# Fitting an antibody to a HEAT repeat surface

How do you grip a surface that is both oily and charged? This site, on a HEAT repeat protein from Candidatus Micrarchaeota, sets hydrophobic side chains beside lysines, arginines and acids. A binder has to cover the former without stranding the latter away from water or a partner.

Our binder is an antibody Fv. All structures and outcomes here are computed, so prediction, not an assay, settles each comparison.

Target: MNDVIAVLIKKLSSKSVLERKEAIRGLKQHMGNSHMARLSLDYISEHDPSYTIRNLARQALPTQEKTPIWERTHVFSTEG

Starting design: VH: QVQLTESGPGLVAPSQSLSITCTVSGFYFFLLADHWVRQPPGKGLEWLVVIWQSEDKDYNSALKSRLSISKDNSKSQVFLKMNSLQTDDTAMYYCARGWALEYWGQGTTLTVSS VL: DIELTQSPATLSVTPGDSVSLSCRASQSVDDNLHWYQQKSHESPRLLIKYAGKLESGIPSRFSGSGSGTDFTLSINSVETEDFGMYFCQQGDYDSYTFGGGTKLEIK

Predicted starting complex, target first:
């Protein structure tokens, strides 16, 4: 499970649009059990150079929060 | 919160190499890109290089032959090396983090002088 | 390599004026254009990402517009803390380029 999520997250930095789309679809299926999957999609929805990719990530997320998740100090705990 | 801190040699002779380190702290999310940017005194910003989370790298084409970038995720550090320094490499050197360069360090000055 | 041309090089204004800063790309960058402010002796700060999206914590008097090759940063009612340098920047996966900057100074 964690290895699959790590691989998908790494593909979000691929120069291939197809690989990034595939990664977003895969991460969507893991958002319920991975806070890293959700953080990654939230970041990509705001920062991918491609409008299409930003929109795809945004559509995969529930209603967006006004403050980006990666900037809040206590949104999620890391698990050891 | 998030801090980026550059450390480097300050003064270097021509033809020598620059090595500078960016240390990132206070950040709980690591799926970003790390950049180096420089600014000669009284001049504009010049992007140098990026390293992605995948460890792919992209370089300013005019400087590519002289630049290398690497990182150590266990220490939260990003390293820049620049070879064959000349006096016009004198500048403030910044590290920045994020795909849209959202976070910046305070910079470290490099002076290249005999 | 994409060149970004900022104009004017210097813009002298009185606090309260509204101003527009221009950035023109040598080829289309779609919406991949960002704006930064740099005050004297400070690091750059991101103001606007993707042509028009205001960064968190940036005052609403800042706005951005444009797409393709022509972009504008607007400041409605300049305040004294707004004086400094403004840079546009484009970037995708292959390369990043900064414009030469516009200096906003007190008249």

Numbering is sequential along each chain, not by an antibody scheme. Binder residues are marked heavy or light, and all others belong to the target. Each design edits the baseline, the best design so far.

## 1. Light Lys53 and Ser56

Light Lys53 forms a salt bridge with Glu46, and light Ser56 grazes Glu71. True or false: with light lysine 53 to arginine and serine 56 to threonine, predicted binding falls below the baseline?

True, it is predicted to bind less well. No reliable pose emerges, so contacts cannot tell us which conservative edit is responsible.

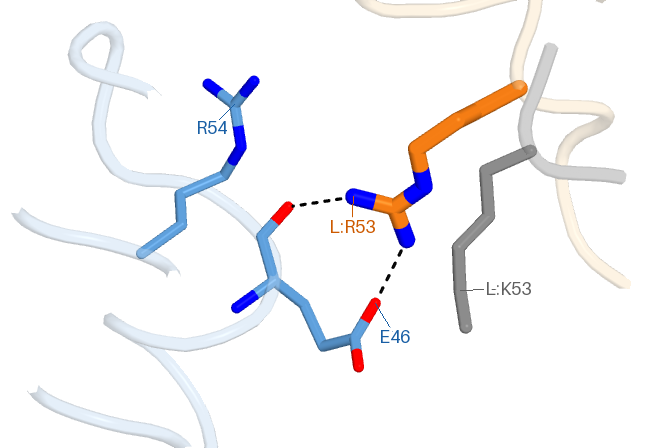
Light lysine 53 to arginine, with the old side chain gray, the new one orange, and target Glu46 and Arg54 blue. The close-ups each come from a single predicted structure, whose polar contacts are dashed; only those that persist from model to model count as bonds in the text.

## 2. Light Asn32 and Ser56

Light Asn32 rests against Pro49, while light Ser56 skims Glu71. Does a design with light asparagine 32 to aspartate and serine 56 to arginine outperform the baseline?

No, it is predicted to underperform. Its placement on the target is uncertain, and either new charge could be the cause.

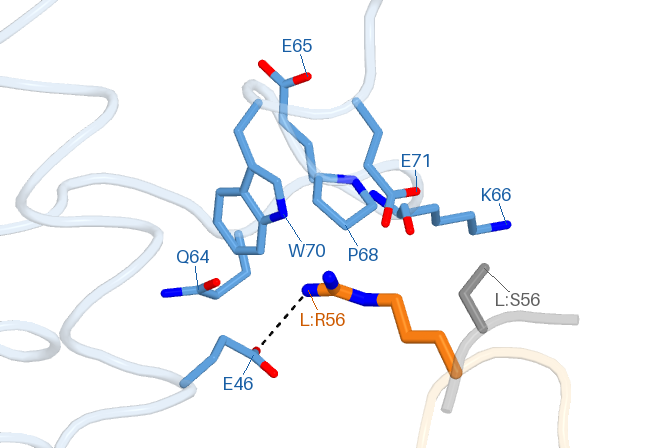
Light serine 56 to arginine, with target residues including Glu46, Trp70 and Glu71.

## 3. Heavy Glu102 and light Ser56

Heavy Glu102 hydrogen-bonds to Tyr43 and His47, and light Ser56 lies by Glu71. Are heavy glutamate 102 to aspartate and light serine 56 to aspartate likely to make the binder stickier?

No, it is expected to be less sticky, and it has no dependable pose. The shorter heavy-chain acid may miss its partners, or the new light-chain acid may repel Glu71.

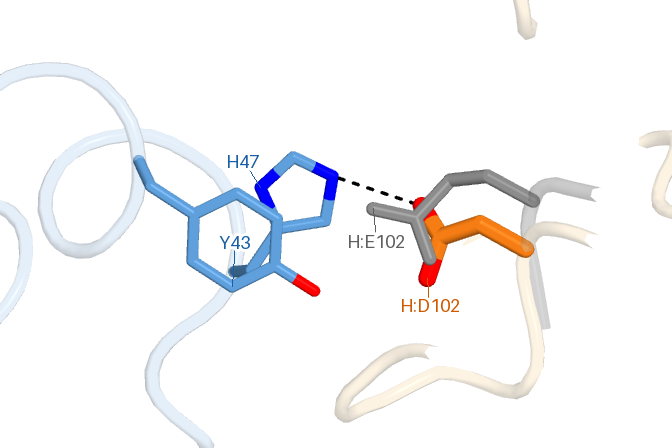
Heavy glutamate 102 to aspartate, with target Tyr43 and His47.

## 4. Heavy Trp52

Heavy Trp52, in CDR-H2, makes no consistent target contact. Does heavy tryptophan 52 to phenylalanine reduce the binder's hold?

No, the predicted hold is about the same, and the baseline stays. Phenylalanine also finds no lasting partner. Elsewhere, heavy Phe29 loses Ser40 and light Lys49 loses its bridge to Glu46, at no evident cost.

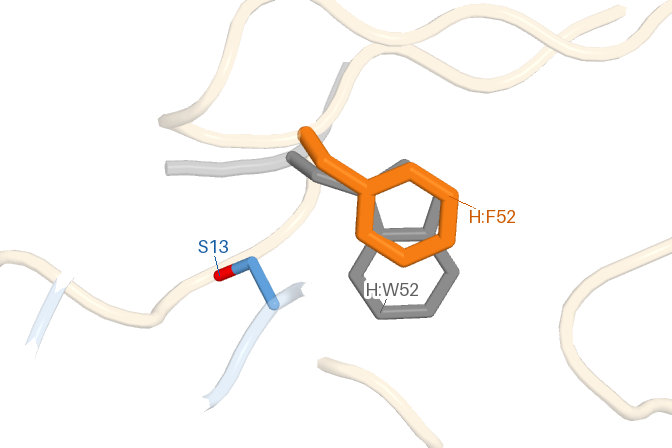
Heavy tryptophan 52 to phenylalanine, with target Ser13.

## 5. Heavy Gln53

Next door, heavy Gln53 only brushes Ile9, Lys10 and Ser13 on a target helix. Would heavy glutamine 53 to leucine count as affinity maturation?

Yes, predicted affinity improves, and this becomes the baseline. Leucine settles against Ile9 and Lys10, probably because its hydrocarbon suits both isoleucine and lysine's long carbon stem. The gain comes despite light Lys49 losing its bridge to Glu46.

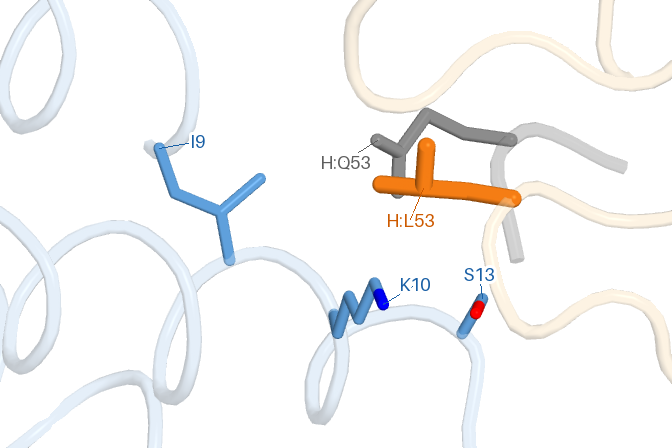
Heavy glutamine 53 to leucine, with target Ile9, Lys10 and Ser13.

## 6. Heavy Ala100 and light Tyr93

Heavy Ala100, in CDR-H3, hardly reaches His47. Light Tyr93, in CDR-L3, lies against Lys15, Arg20 and Pro49 and hydrogen-bonds to Arg20 and Asp48. Do heavy alanine 100 to leucine and light tyrosine 93 to methionine disrupt association?

No, modelled association improves, and both edits join the baseline. Leucine presses on His47, while methionine meets Ser13, Arg20 and Pro49. Light Tyr50 gains a bond to Asp48's backbone, light Lys49 trades His47 for Glu46, and light Asp94 loses Lys15. Better nonpolar fit may outweigh the lost polar contacts, though neither edit can claim the credit alone.

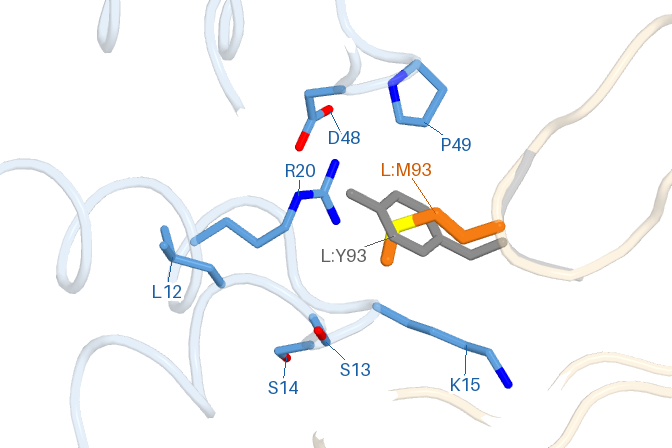
Light tyrosine 93 to methionine, with target residues including Ser13, Lys15, Arg20, Asp48 and Pro49.

## 7. Heavy Phe29 and light Asp31

Heavy Phe29, in CDR-H1, covers Met36, Leu39, Ser40 and Tyr43. Light Asp31 forms a salt bridge with Arg54. True or false: with heavy phenylalanine 29 to asparagine and light aspartate 31 to asparagine, the binder falls behind the baseline?

True, predicted binding weakens. Heavy Asn29 keeps no stable contact, and light Asn31 merely grazes Arg54. Losing hydrophobic cover, a charge pair or both could explain it.

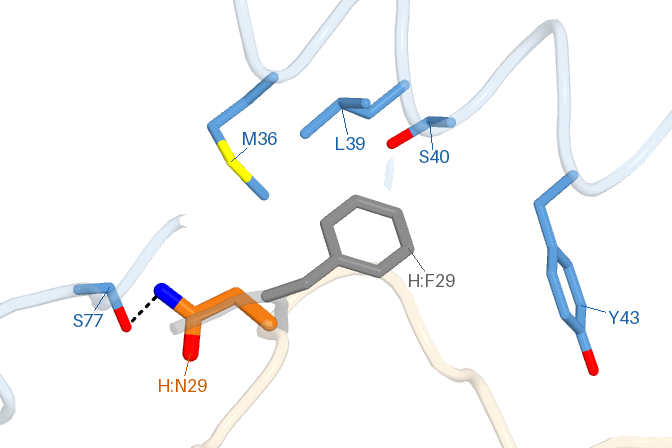
Heavy phenylalanine 29 to asparagine, with target residues including Met36, Leu39, Ser40 and Tyr43.

## 8. Heavy Trp99 and light Lys49

Heavy Trp99 nestles among Leu12, Ser13, Tyr43, Ile44, His47, Asp48 and Pro49. Light Lys49, a framework residue, bridges to Glu46. Does a design with heavy tryptophan 99 to arginine and light lysine 49 to tyrosine outperform the baseline?

No, it is computed to underperform. Arginine bonds to the backbones of Leu12 and His47 but gives up much of the ring's packing, including Tyr43 and Ile44. Tyrosine offers Glu46 only a hydrogen bond. These new bonds probably cannot repay the losses.

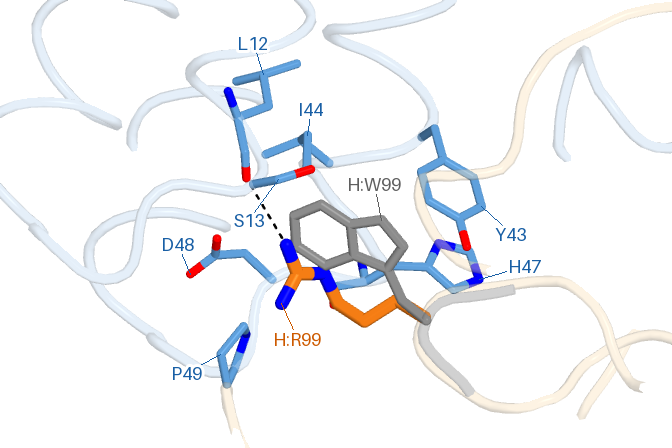
Heavy tryptophan 99 to arginine, with target residues including Leu12, Tyr43, Ile44 and His47.

## 9. Heavy Leu31 and Glu102

Heavy Leu31 touches Leu12, Ser40 and Ile44, and heavy Glu102 hydrogen-bonds to Tyr43 and His47. Are heavy leucine 31 to tyrosine and glutamate 102 to leucine likely to make the binder stickier?

No, it is predicted to be far less sticky, with no trustworthy pose. Tyrosine may crowd the helices, and a leucine side chain cannot supply glutamate's hydrogen bonds.

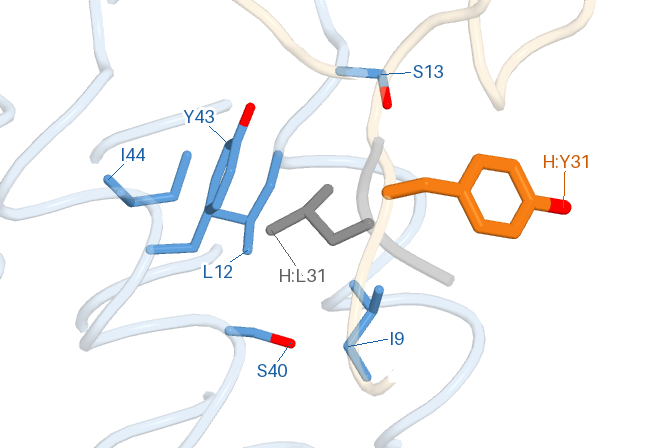
Heavy leucine 31 to tyrosine, with target residues including Ile9, Leu12, Ser40 and Ile44.

## 10. Light Asn32 and Glu55

Light Asn32 leans on Pro49 and hydrogen-bonds to its backbone. Light Glu55 has no regular partner. Do light asparagine 32 to aspartate and glutamate 55 to aspartate loosen the hold?

Yes, the predicted hold is greatly reduced. Light Asp32 loses Pro49, plausibly because aspartate cannot donate a hydrogen bond to a backbone carbonyl. Light Asp55 sits near Glu71, which may add repulsion.

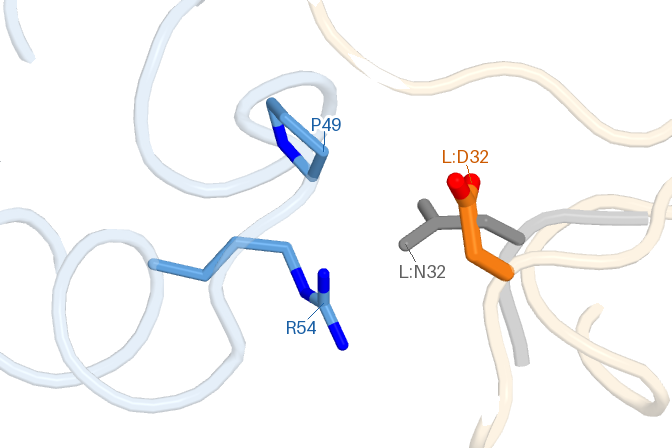
Light asparagine 32 to aspartate, with target Pro49 and Arg54.

## 11. Heavy Phe29 and Tyr103

Heavy Phe29 still covers Met36, Leu39, Ser40 and Tyr43, while heavy Tyr103 makes no persistent contact. Do heavy phenylalanine 29 to leucine and tyrosine 103 to phenylalanine disrupt association?

No, predicted association improves, and both edits enter the baseline. Leucine keeps Leu39, Ser40 and Tyr43, unlike the earlier asparagine, suggesting that this spot needs hydrophobicity more than a ring. Heavy Phe103 stays off the target, and the contacts do not explain the gain.

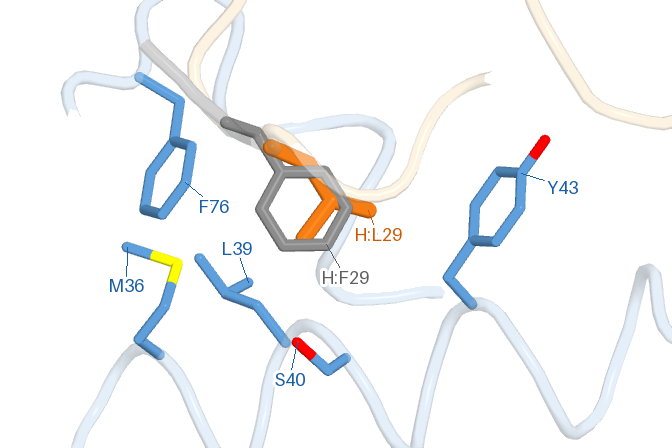
Heavy phenylalanine 29 to leucine, with target residues including Met36, Leu39, Ser40 and Tyr43.

## 12. Heavy Trp52

In this baseline, heavy Trp52 just reaches Ser13. Would heavy tryptophan 52 to phenylalanine mature affinity here?

No, predicted affinity erodes sharply. Phenylalanine sits against Ser13, and heavy Ser54 gains hydrogen bonds there, but heavy Leu29 loses Leu39 and Ser40, and light Asn32 no longer rests on Pro49. The same edit is neutral in design 4, so the intervening edits may have left the interface less tolerant of a shift.

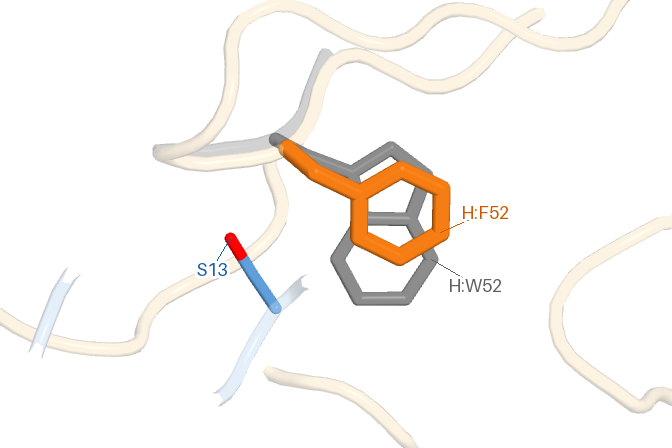
Heavy tryptophan 52 to phenylalanine, with target Ser13.

## 13. Heavy Trp99 and Phe103

Heavy Trp99 spans from Leu12 and Ser13 to the stretch between Tyr43 and Pro49. Heavy Phe103 has no stable target contact. True or false: with heavy tryptophan 99 to phenylalanine and phenylalanine 103 to tyrosine, binding falls below the baseline?

True, it is predicted to bind less well. The smaller ring loses Leu12 and Ser13, while the restored tyrosine finds no partner. Heavy Leu29 and Leu31 also shed contacts. Phenylalanine may be too short to span this pocket.

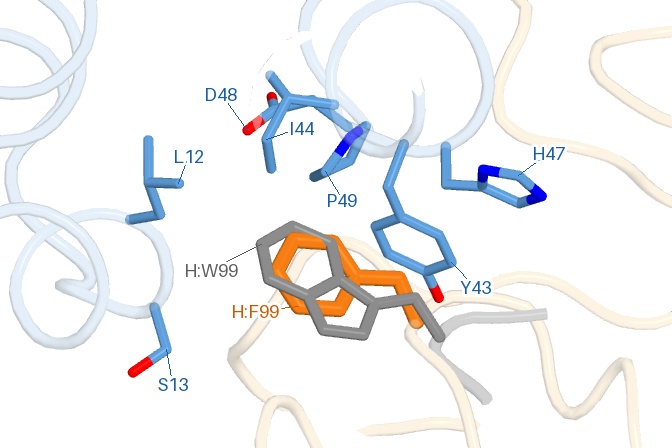
Heavy tryptophan 99 to phenylalanine, with target residues including Leu12, Ser13, Tyr43 and Pro49.

## 14. Heavy Phe30 and Trp99

Heavy Phe30 lies on Ile9 and Met36, and heavy Trp99 occupies the pocket just described. Does a design with heavy phenylalanine 30 to isoleucine and tryptophan 99 to phenylalanine outperform the baseline?

No, it is expected to underperform. Isoleucine keeps only Met36, heavy Phe99 again misses Leu12 and Ser13, and heavy Leu29 and Leu31 slip as before. The repetition points toward the lost tryptophan, although that edit is never made alone.

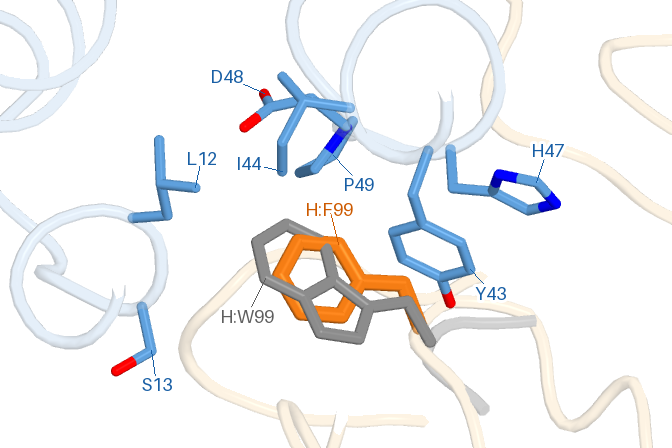
Heavy tryptophan 99 to phenylalanine, with target residues including Leu12, Ser13, Ile44 and His47.

## 15. Heavy Phe30

Heavy Phe30 contacts Ile9 and Met36. Is heavy phenylalanine 30 to threonine likely to make the binder stickier?

No, predicted stickiness is about unchanged, and the baseline stays. Threonine only skims those residues, which suggests that the ring's contacts contribute little.

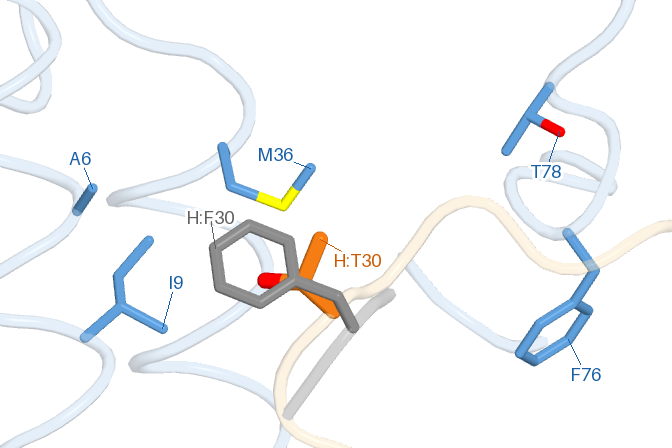
Heavy phenylalanine 30 to threonine, with target residues including Ile9 and Met36.

## What this target wants

Design 11 is the best overall, with a confidently modelled interface and far better predicted binding than the start. Its edits give it heavy Leu29, Leu53, Leu100 and Phe103, plus light Met93.

Final design: VH: QVQLTESGPGLVAPSQSLSITCTVSGFYLFLLADHWVRQPPGKGLEWLVVIWLSEDKDYNSALKSRLSISKDNSKSQVFLKMNSLQTDDTAMYYCARGWLLEFWGQGTTLTVSS VL: DIELTQSPATLSVTPGDSVSLSCRASQSVDDNLHWYQQKSHESPRLLIKYAGKLESGIPSRFSGSGSGTDFTLSINSVETEDFGMYFCQQGDMDSYTFGGGTKLEIK

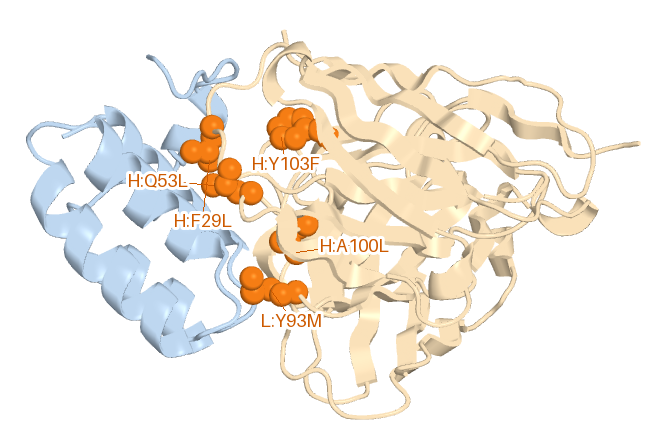
The final complex, with the target pale blue, the binder pale orange, and side chains that differ from the start as orange spheres.

The predictions favor a hydrophobic center built around heavy Trp99, whose large ring reaches from Leu12 to Pro49. Leucines suit the surrounding heavy positions: 29 against Leu39 and Tyr43, 31 against Leu12 and Ile44, 53 against Ile9 and Lys10, and 100 against His47. Light Met93 adds packing on Pro49. Only the gain from heavy Leu53 is isolated, while heavy position 30 tolerates a small polar residue.

Around that center, they favor matched polar partners: heavy Glu102 for Tyr43 and His47, light Asn32 for Pro49's backbone, light Asp31 for Arg54, and light Lys53 for Glu46. The evidence for these comes from paired edits, so each is tentative.

The predictions disfavor designs that shrink or charge heavy 99, make heavy 29 polar, enlarge heavy 31, or put an acid at light 32. They also favor keeping heavy Trp52, where an edit that looks harmless in one baseline is costly in another.